User: The target is competence protein ComFB from a Leptospiraceae bacterium: MSNRIIRINEWTKNIVNFVEEDLRTQLREVIKDNPGWGWNQISIQDVYAYAMNQLAPIYGEKDLPPKIKYSEGELRSAISVAMKKINENPIHRLED

The starting design is a 64-residue minibinder: MSRIVRQIYMLLRLFLADDEEIWRQIEEELENASDETAKEIFRRYVKLLDPEDAEVLTEIVDNQ

Here is the predicted structure of the unmutated complex.
């Protein structure tokens, strides 16, 4: 690492919500399985945020394994619910 | 930032940001990128993914 000034947001990056990483992994798979679903910056953010809100966080240190985690099926179900909500609810407007 | 640049940013972040060094490079290159520059950046970095994944992401970007 070069001679950078260490910032407070870099310090907090050592505490992670393990659900975020696991959900991102499953969201990547869902996007690959549904490439025509209208994925753009807004819809990706909204699906991720809605799915995250359906799941309890699991905080821990980045390099240590979590004691519990959601299954792939649970994560995919949260993503599926989010995709339905975005399609059904105009408050998630997918326009530019 | 244009719609295509924002889409490219989000896709690359989602698929490549787990490697902090690679993501830092992508973020720096996309800063102030034009649409055509962002597409060139996208084509270069998707090569780090499995070919099947790169093809799917390219399809998503090309359908804009």
């Amino acid at each position: 690492m070069s001679n950078r000034i260490i910032r407070i947001n870099e310090w907090t990056k050592n505490i992670v919500n393990f659900v975020e990483e696991d959900l991102r992994t499953q969201l990547r798979e869902v996007i690959k399985d549904n490439p025509g679903w209208g994925w753009n910056q807004i819809s990706i953010q909204d699906v991720y945020a809605y799915a995250m809100n359906q799941l309890a966080p699991i905080y821990g240190e980045k390099d240590l394994p979590p004691k519990i985690k959601y299954s792939e099926g649970e994560l995919r179900s949260a993503i599926s619910v989010a995709m339905k909500k975005i399609n059904e609810n105009p408050i998630h407007r997918l326009e530019d | 930032m244009s719609r295509i640049v924002r889409q490219i940013y989000m896709l690359l972040r989602l698929f490549l940001a787990d490697d902090e060094e690679i993501w830092r490079q992508i973020e720096e290159e996309l800063e102030n990128a034009s649409d055509e520059t962002a597409k060139e950046i996208f084509r270069r970095y998707v090569k780090l993914l499995d070919p099947e994944d790169a093809e799917v992401l390219t399809e998503i970007v090309d359908n804009q």

Where do they meet?

Advisor: On binder helix 1, Met10, Leu11, Leu14 and Phe15 cover a target patch that includes Leu27, Arg28, Ile31 and Ile44, flanked by polar contacts. Binder helix 4 rests against target Lys32 and Pro35. All structures and binding effects discussed here are computed, not measured.

User: True or false: compared with the start, our first reference, R24M/V56L changes binding very little.

Advisor: False; predicted binding deteriorates sharply. Binder Arg24, on helix 2, has no lasting target contact, while Val56, on helix 4, touches target Lys32. The variant cannot be placed reliably. Leucine may crowd the lysine, but neither swap is tested alone.

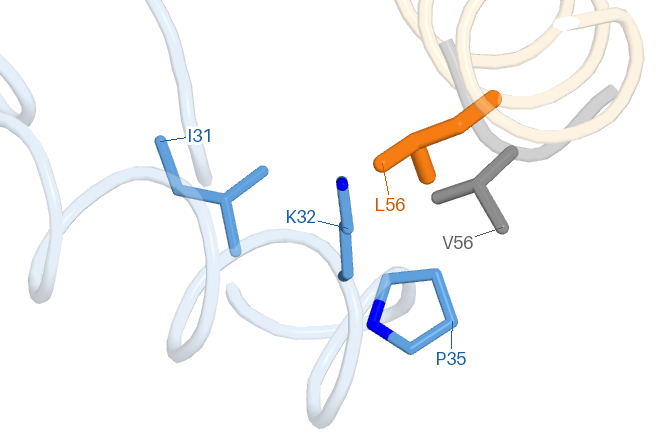
V56L beside target Ile31, Lys32 and Pro35, with the old side chain gray, the new one orange and target residues blue. Here and below, any dashes link polar atoms that lie close in one sampled model; the discussion ignores those that don't recur across predictions.

User: Does the F15W variant retain less affinity than the reference?

Advisor: Yes, it is predicted to retain less. Binder Phe15 lies against target Arg28, Ile31 and Lys32. With the larger tryptophan ring in this sequence, no dependable binding arrangement emerges, leaving the cause unclear.

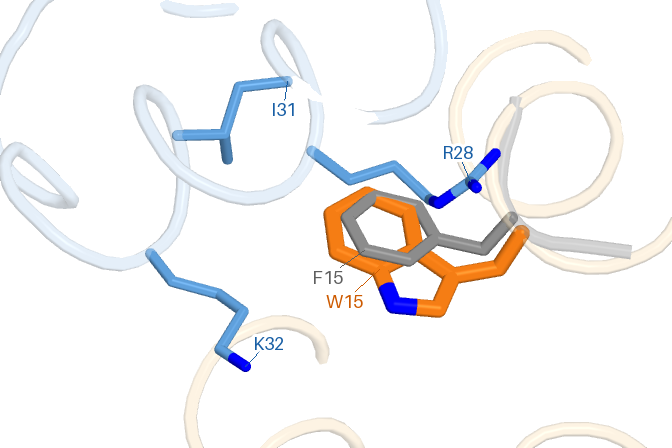
F15W beside target Arg28, Ile31 and Lys32.

User: Does F15Y/D53I improve on the reference?

Advisor: No, modelled binding declines steeply, and the binder's position is uncertain. Tyrosine adds a hydroxyl to the ring, while isoleucine removes the helix 4 charge that pairs with target Lys32. Either could contribute.

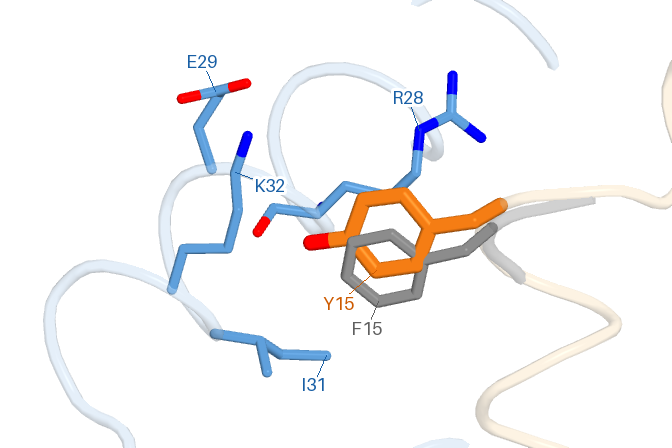
F15Y, overlaid on the earlier design's pose, with target Arg28, Glu29, Ile31 and Lys32.

User: True or false: F15W/E31R makes little difference.

Advisor: False; computed binding deteriorates, with no trustworthy placement. Binder Glu31 sits in a loop without a steady target contact, and reversing its charge does not rescue the design carrying tryptophan.

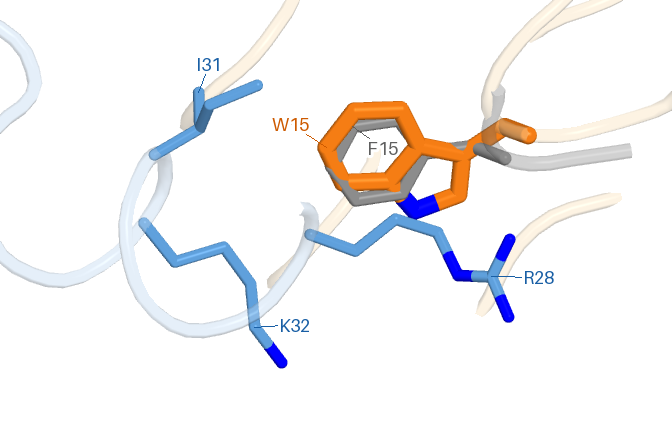
F15W with target Arg28, Ile31 and Lys32.

User: Does Q7N retain less affinity than the reference?

Advisor: No, it is predicted to hold more, and becomes the reference. On helix 1, Gln7 hydrogen-bonds to the backbone of target Trp39. Asn7 instead nestles against target Asn40 and bonds to the backbone of Gln41, suggesting that an amide one carbon shorter fits this spot better. Elsewhere, binder Gln64 picks up a bond to the Trp39 backbone, while binder Asp18 loses both its salt bridge to target Arg28 and its proximity to the like-charged Glu21.

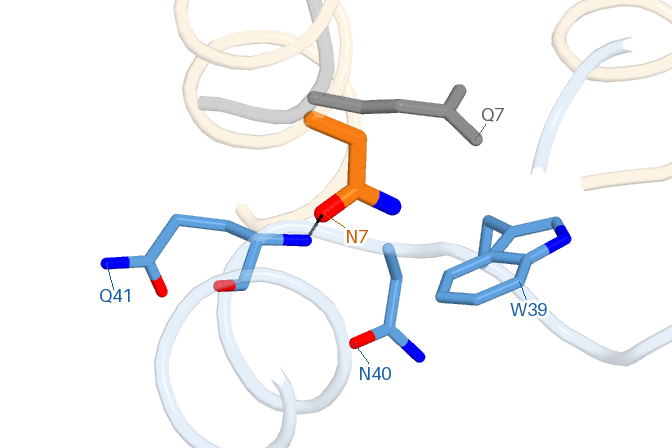
Q7N beside target Trp39, Asn40 and Gln41.

User: Against that reference, does R3N/F15E improve binding?

Advisor: No, predicted binding falls greatly, and no reliable complex emerges. Binder Arg3, on helix 1, touches target Asp96 and hydrogen-bonds to its backbone. Asparagine may not reach that far, and glutamate probably suits the hydrophobic target Ile31 poorly, but their effects cannot be separated.

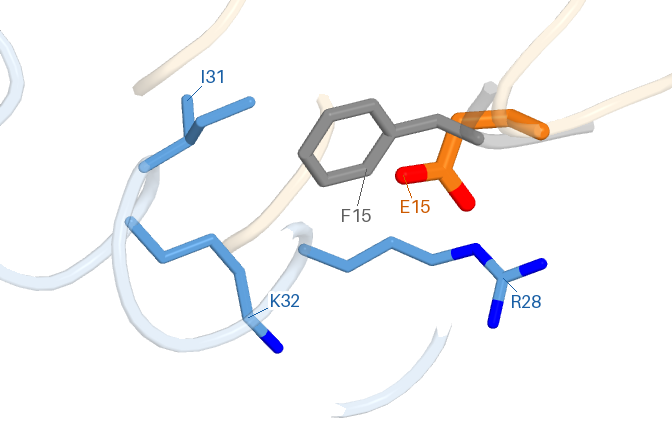
F15E, overlaid on the earlier design's pose, with target Arg28, Ile31 and Lys32.

User: True or false: R3N/L14M barely changes binding.

Advisor: False; modelled binding deteriorates severely, leaving the placement unresolved. Besides losing Arg3, the binder gives up Leu14, which fits against target Arg24, Leu27 and Arg28 and makes a backbone hydrogen bond to Arg28. Flexible methionine may fill that space less well than branched leucine, though R3N could also explain the drop.

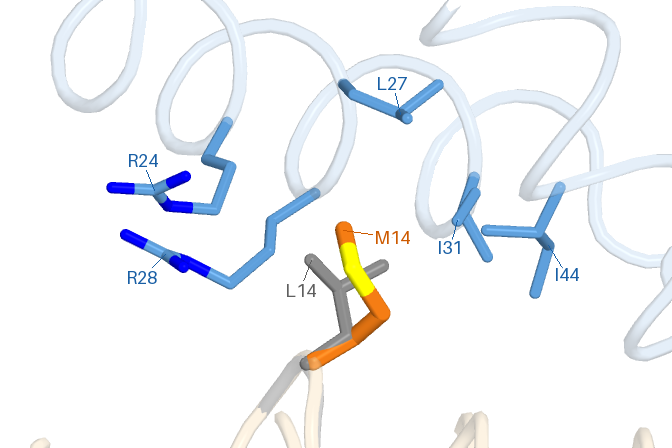
L14M among target Arg24, Leu27, Arg28, Ile31 and Ile44.

User: Does M1P/F15W retain less affinity than the reference?

Advisor: No, it is expected to hold more, and both swaps join Asn7 in the reference. Neither residue at the binder's N-terminus steadily contacts the target. Trp15 covers target Arg28, Ile31 and Lys32, as phenylalanine does. Salt bridges appear from binder Arg6 to target Asp96 and from binder Asp18 to target Arg24, with Asp18 again near target Glu21.

Tryptophan fares worse in the starting sequence, so its value seems to depend on context, perhaps on Asn7 or Pro1. Neither new swap can take sole credit.

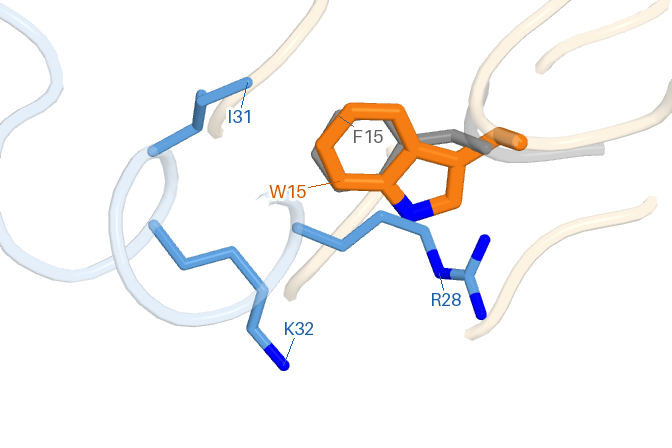
F15W against target Arg28, Ile31 and Lys32.

User: Does D18E improve binding?

Advisor: No, predicted binding is on a par, so the reference keeps Asp18. In the loop after helix 1, the longer glutamate loses the salt bridge to target Arg24 and stays near the negative Glu21, at no evident cost here.

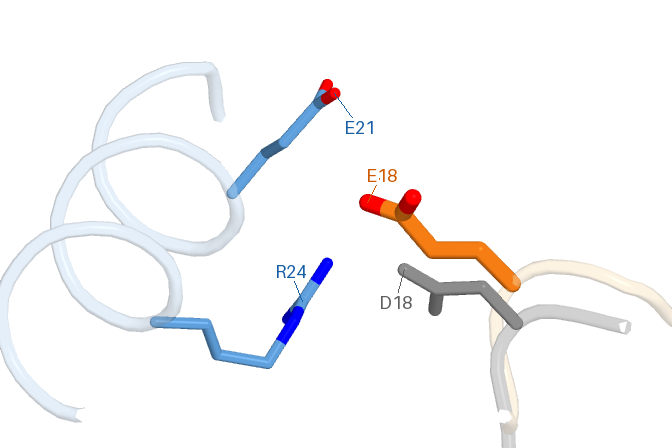
D18E beside target Glu21 and Arg24.

User: True or false: Y9R/E27R changes binding very little.

Advisor: False; computed binding improves, and this variant becomes the reference. Binder positions 9, on helix 1, and 27, on helix 2, make no persistent target contact before or after, so contacts do not explain the gain. The added positive charge might act indirectly.

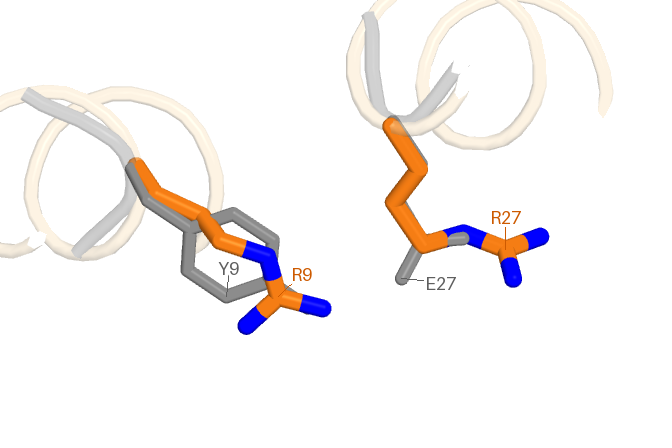
Y9R/E27R, with no target residue close enough to draw.

User: Made in this reference, does D18E retain less affinity?

Advisor: Yes, far less is predicted. Glutamate again gives up the bridge to target Arg24 while remaining near Glu21. Repulsion without the compensating attraction could hurt, but the same contact change is harmless in the previous reference, and the contacts do not reveal why.

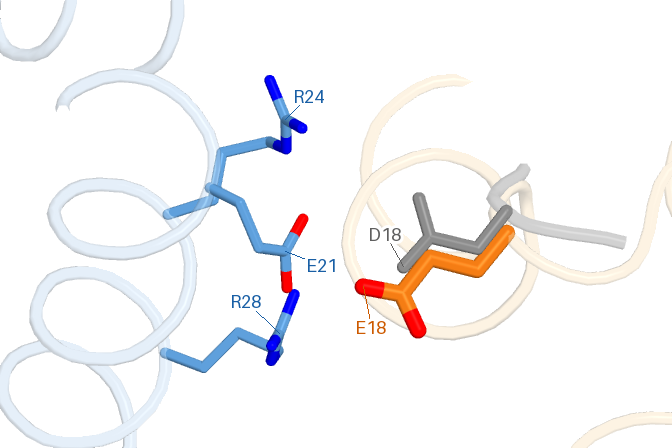
D18E with target Glu21, Arg24 and Arg28.

User: Does D18E/E59M bind better than the reference?

Advisor: No, modelled binding declines sharply, with no convincing placement. Binder Glu59, on helix 4, only grazes target Pro35. Methionine offers a more hydrophobic neighbor for that proline, but fails to offset D18E.

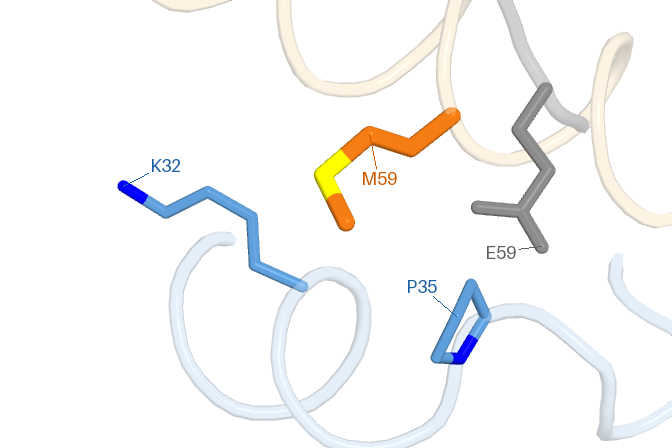
E59M beside target Lys32 and Pro35.

User: True or false: D18E/Q64N leaves binding much as it is.

Advisor: False; predicted binding deteriorates greatly. At the binder's C-terminus, Asn64 preserves the bond to the backbone of target Trp39, and binder Ile60 gains contact with that tryptophan. Even so, Glu18 lacks the bridge to target Arg24, and the result resembles D18E alone.

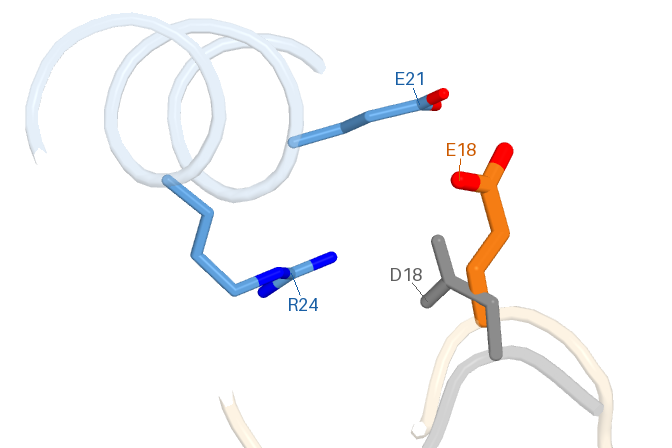
D18E near target Glu21 and Arg24.

User: Does D18E/K39R retain less affinity than the reference?

Advisor: Yes, it is computed to retain less. Binder position 39, on helix 3, stays positive and without a regular target partner, and Glu18 again misses target Arg24. A new salt bridge from binder Arg3 to target Glu95 may be why the loss is milder than with D18E alone.

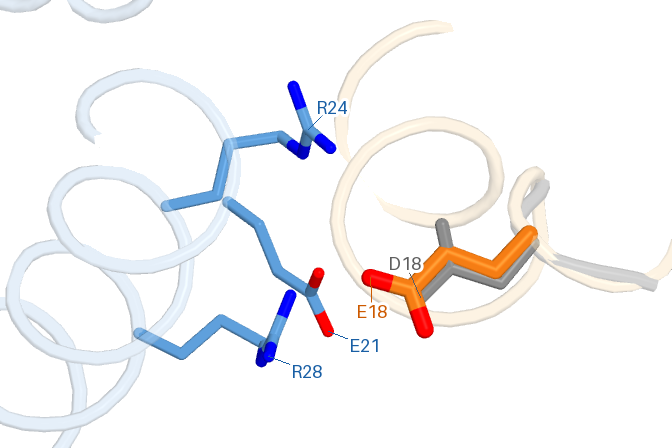
D18E alongside target Glu21, Arg24 and Arg28.

User: Does W15H improve binding?

Advisor: No, predicted binding drops steeply, and the binder has no well-defined position. Histidine is smaller and more polar, so it probably cannot replace tryptophan's broad contact with target Ile31 and the hydrocarbon stems of Arg28 and Lys32.

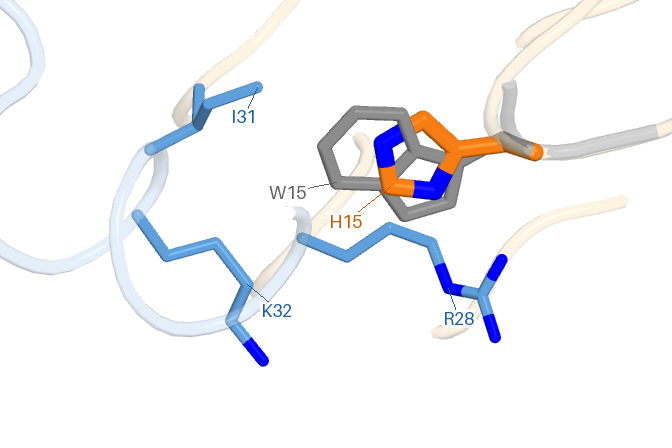
W15H, overlaid on the earlier design's pose, with target Arg28, Ile31 and Lys32.

User: True or false: I41V changes binding very little.

Advisor: True, as modelled, and the reference stays. Neither side chain at this helix 3 position engages the target steadily. Binder Ile60 loses its contact with target Pro35, which suggests that contact is dispensable here.

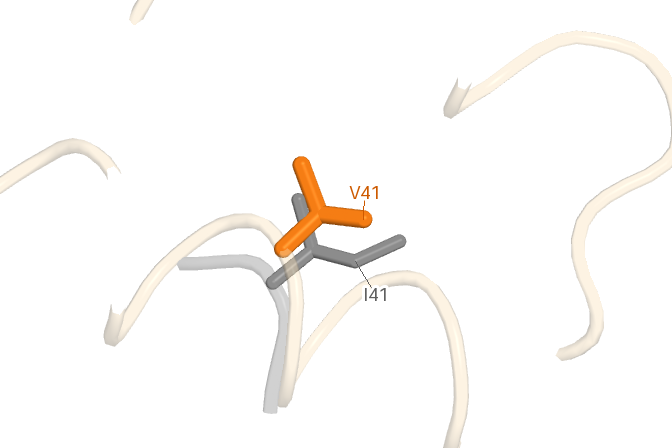
I41V, with no target residue near enough to show.

User: Which design is best overall?

Advisor: The one carrying M1P/Q7N/Y9R/F15W/E27R, with a confidently modelled interface and far better predicted binding than the start: PSRIVRNIRMLLRLWLADDEEIWRQIREELENASDETAKEIFRRYVKLLDPEDAEVLTEIVDNQ

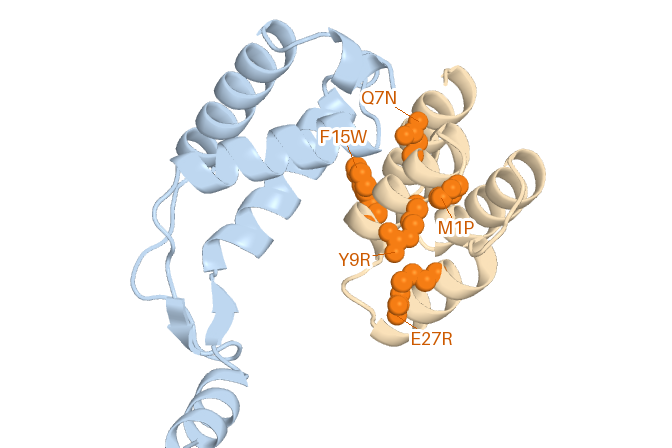
The final complex, with the target pale blue, the binder pale orange and side chains that differ from the start as orange spheres.

User: What does this target want from a binder?

Advisor: The predictions favor a hydrophobic face on binder helix 1: Met10 against target Gln41 and Ile44, Leu14 against target Arg24, Leu27 and Arg28, and a large aromatic at 15 over target Arg28, Ile31 and Lys32. Whether phenylalanine or tryptophan serves better appears to depend on the remaining sequence.

Around that face, they favor short polar side chains: binder Asn7 for the backbone of target Gln41, and binder Asp18 for target Arg24. The best design also keeps Arg3 by target Asp96, Asp53 and Val56 by target Lys32, and Gln64 bonded to the backbone of target Trp39. Binder arginines at 9 and 27 are favored when introduced together, despite lacking steady contacts.

The predictions argue against histidine at binder position 15 and, once those arginines are present, glutamate at 18. R24M/V56L, F15Y/D53I, R3N/F15E and R3N/L14M are also disfavored, though only as pairs. A swap's predicted effect can shift as the binder changes, so it is worth rechecking in each new reference.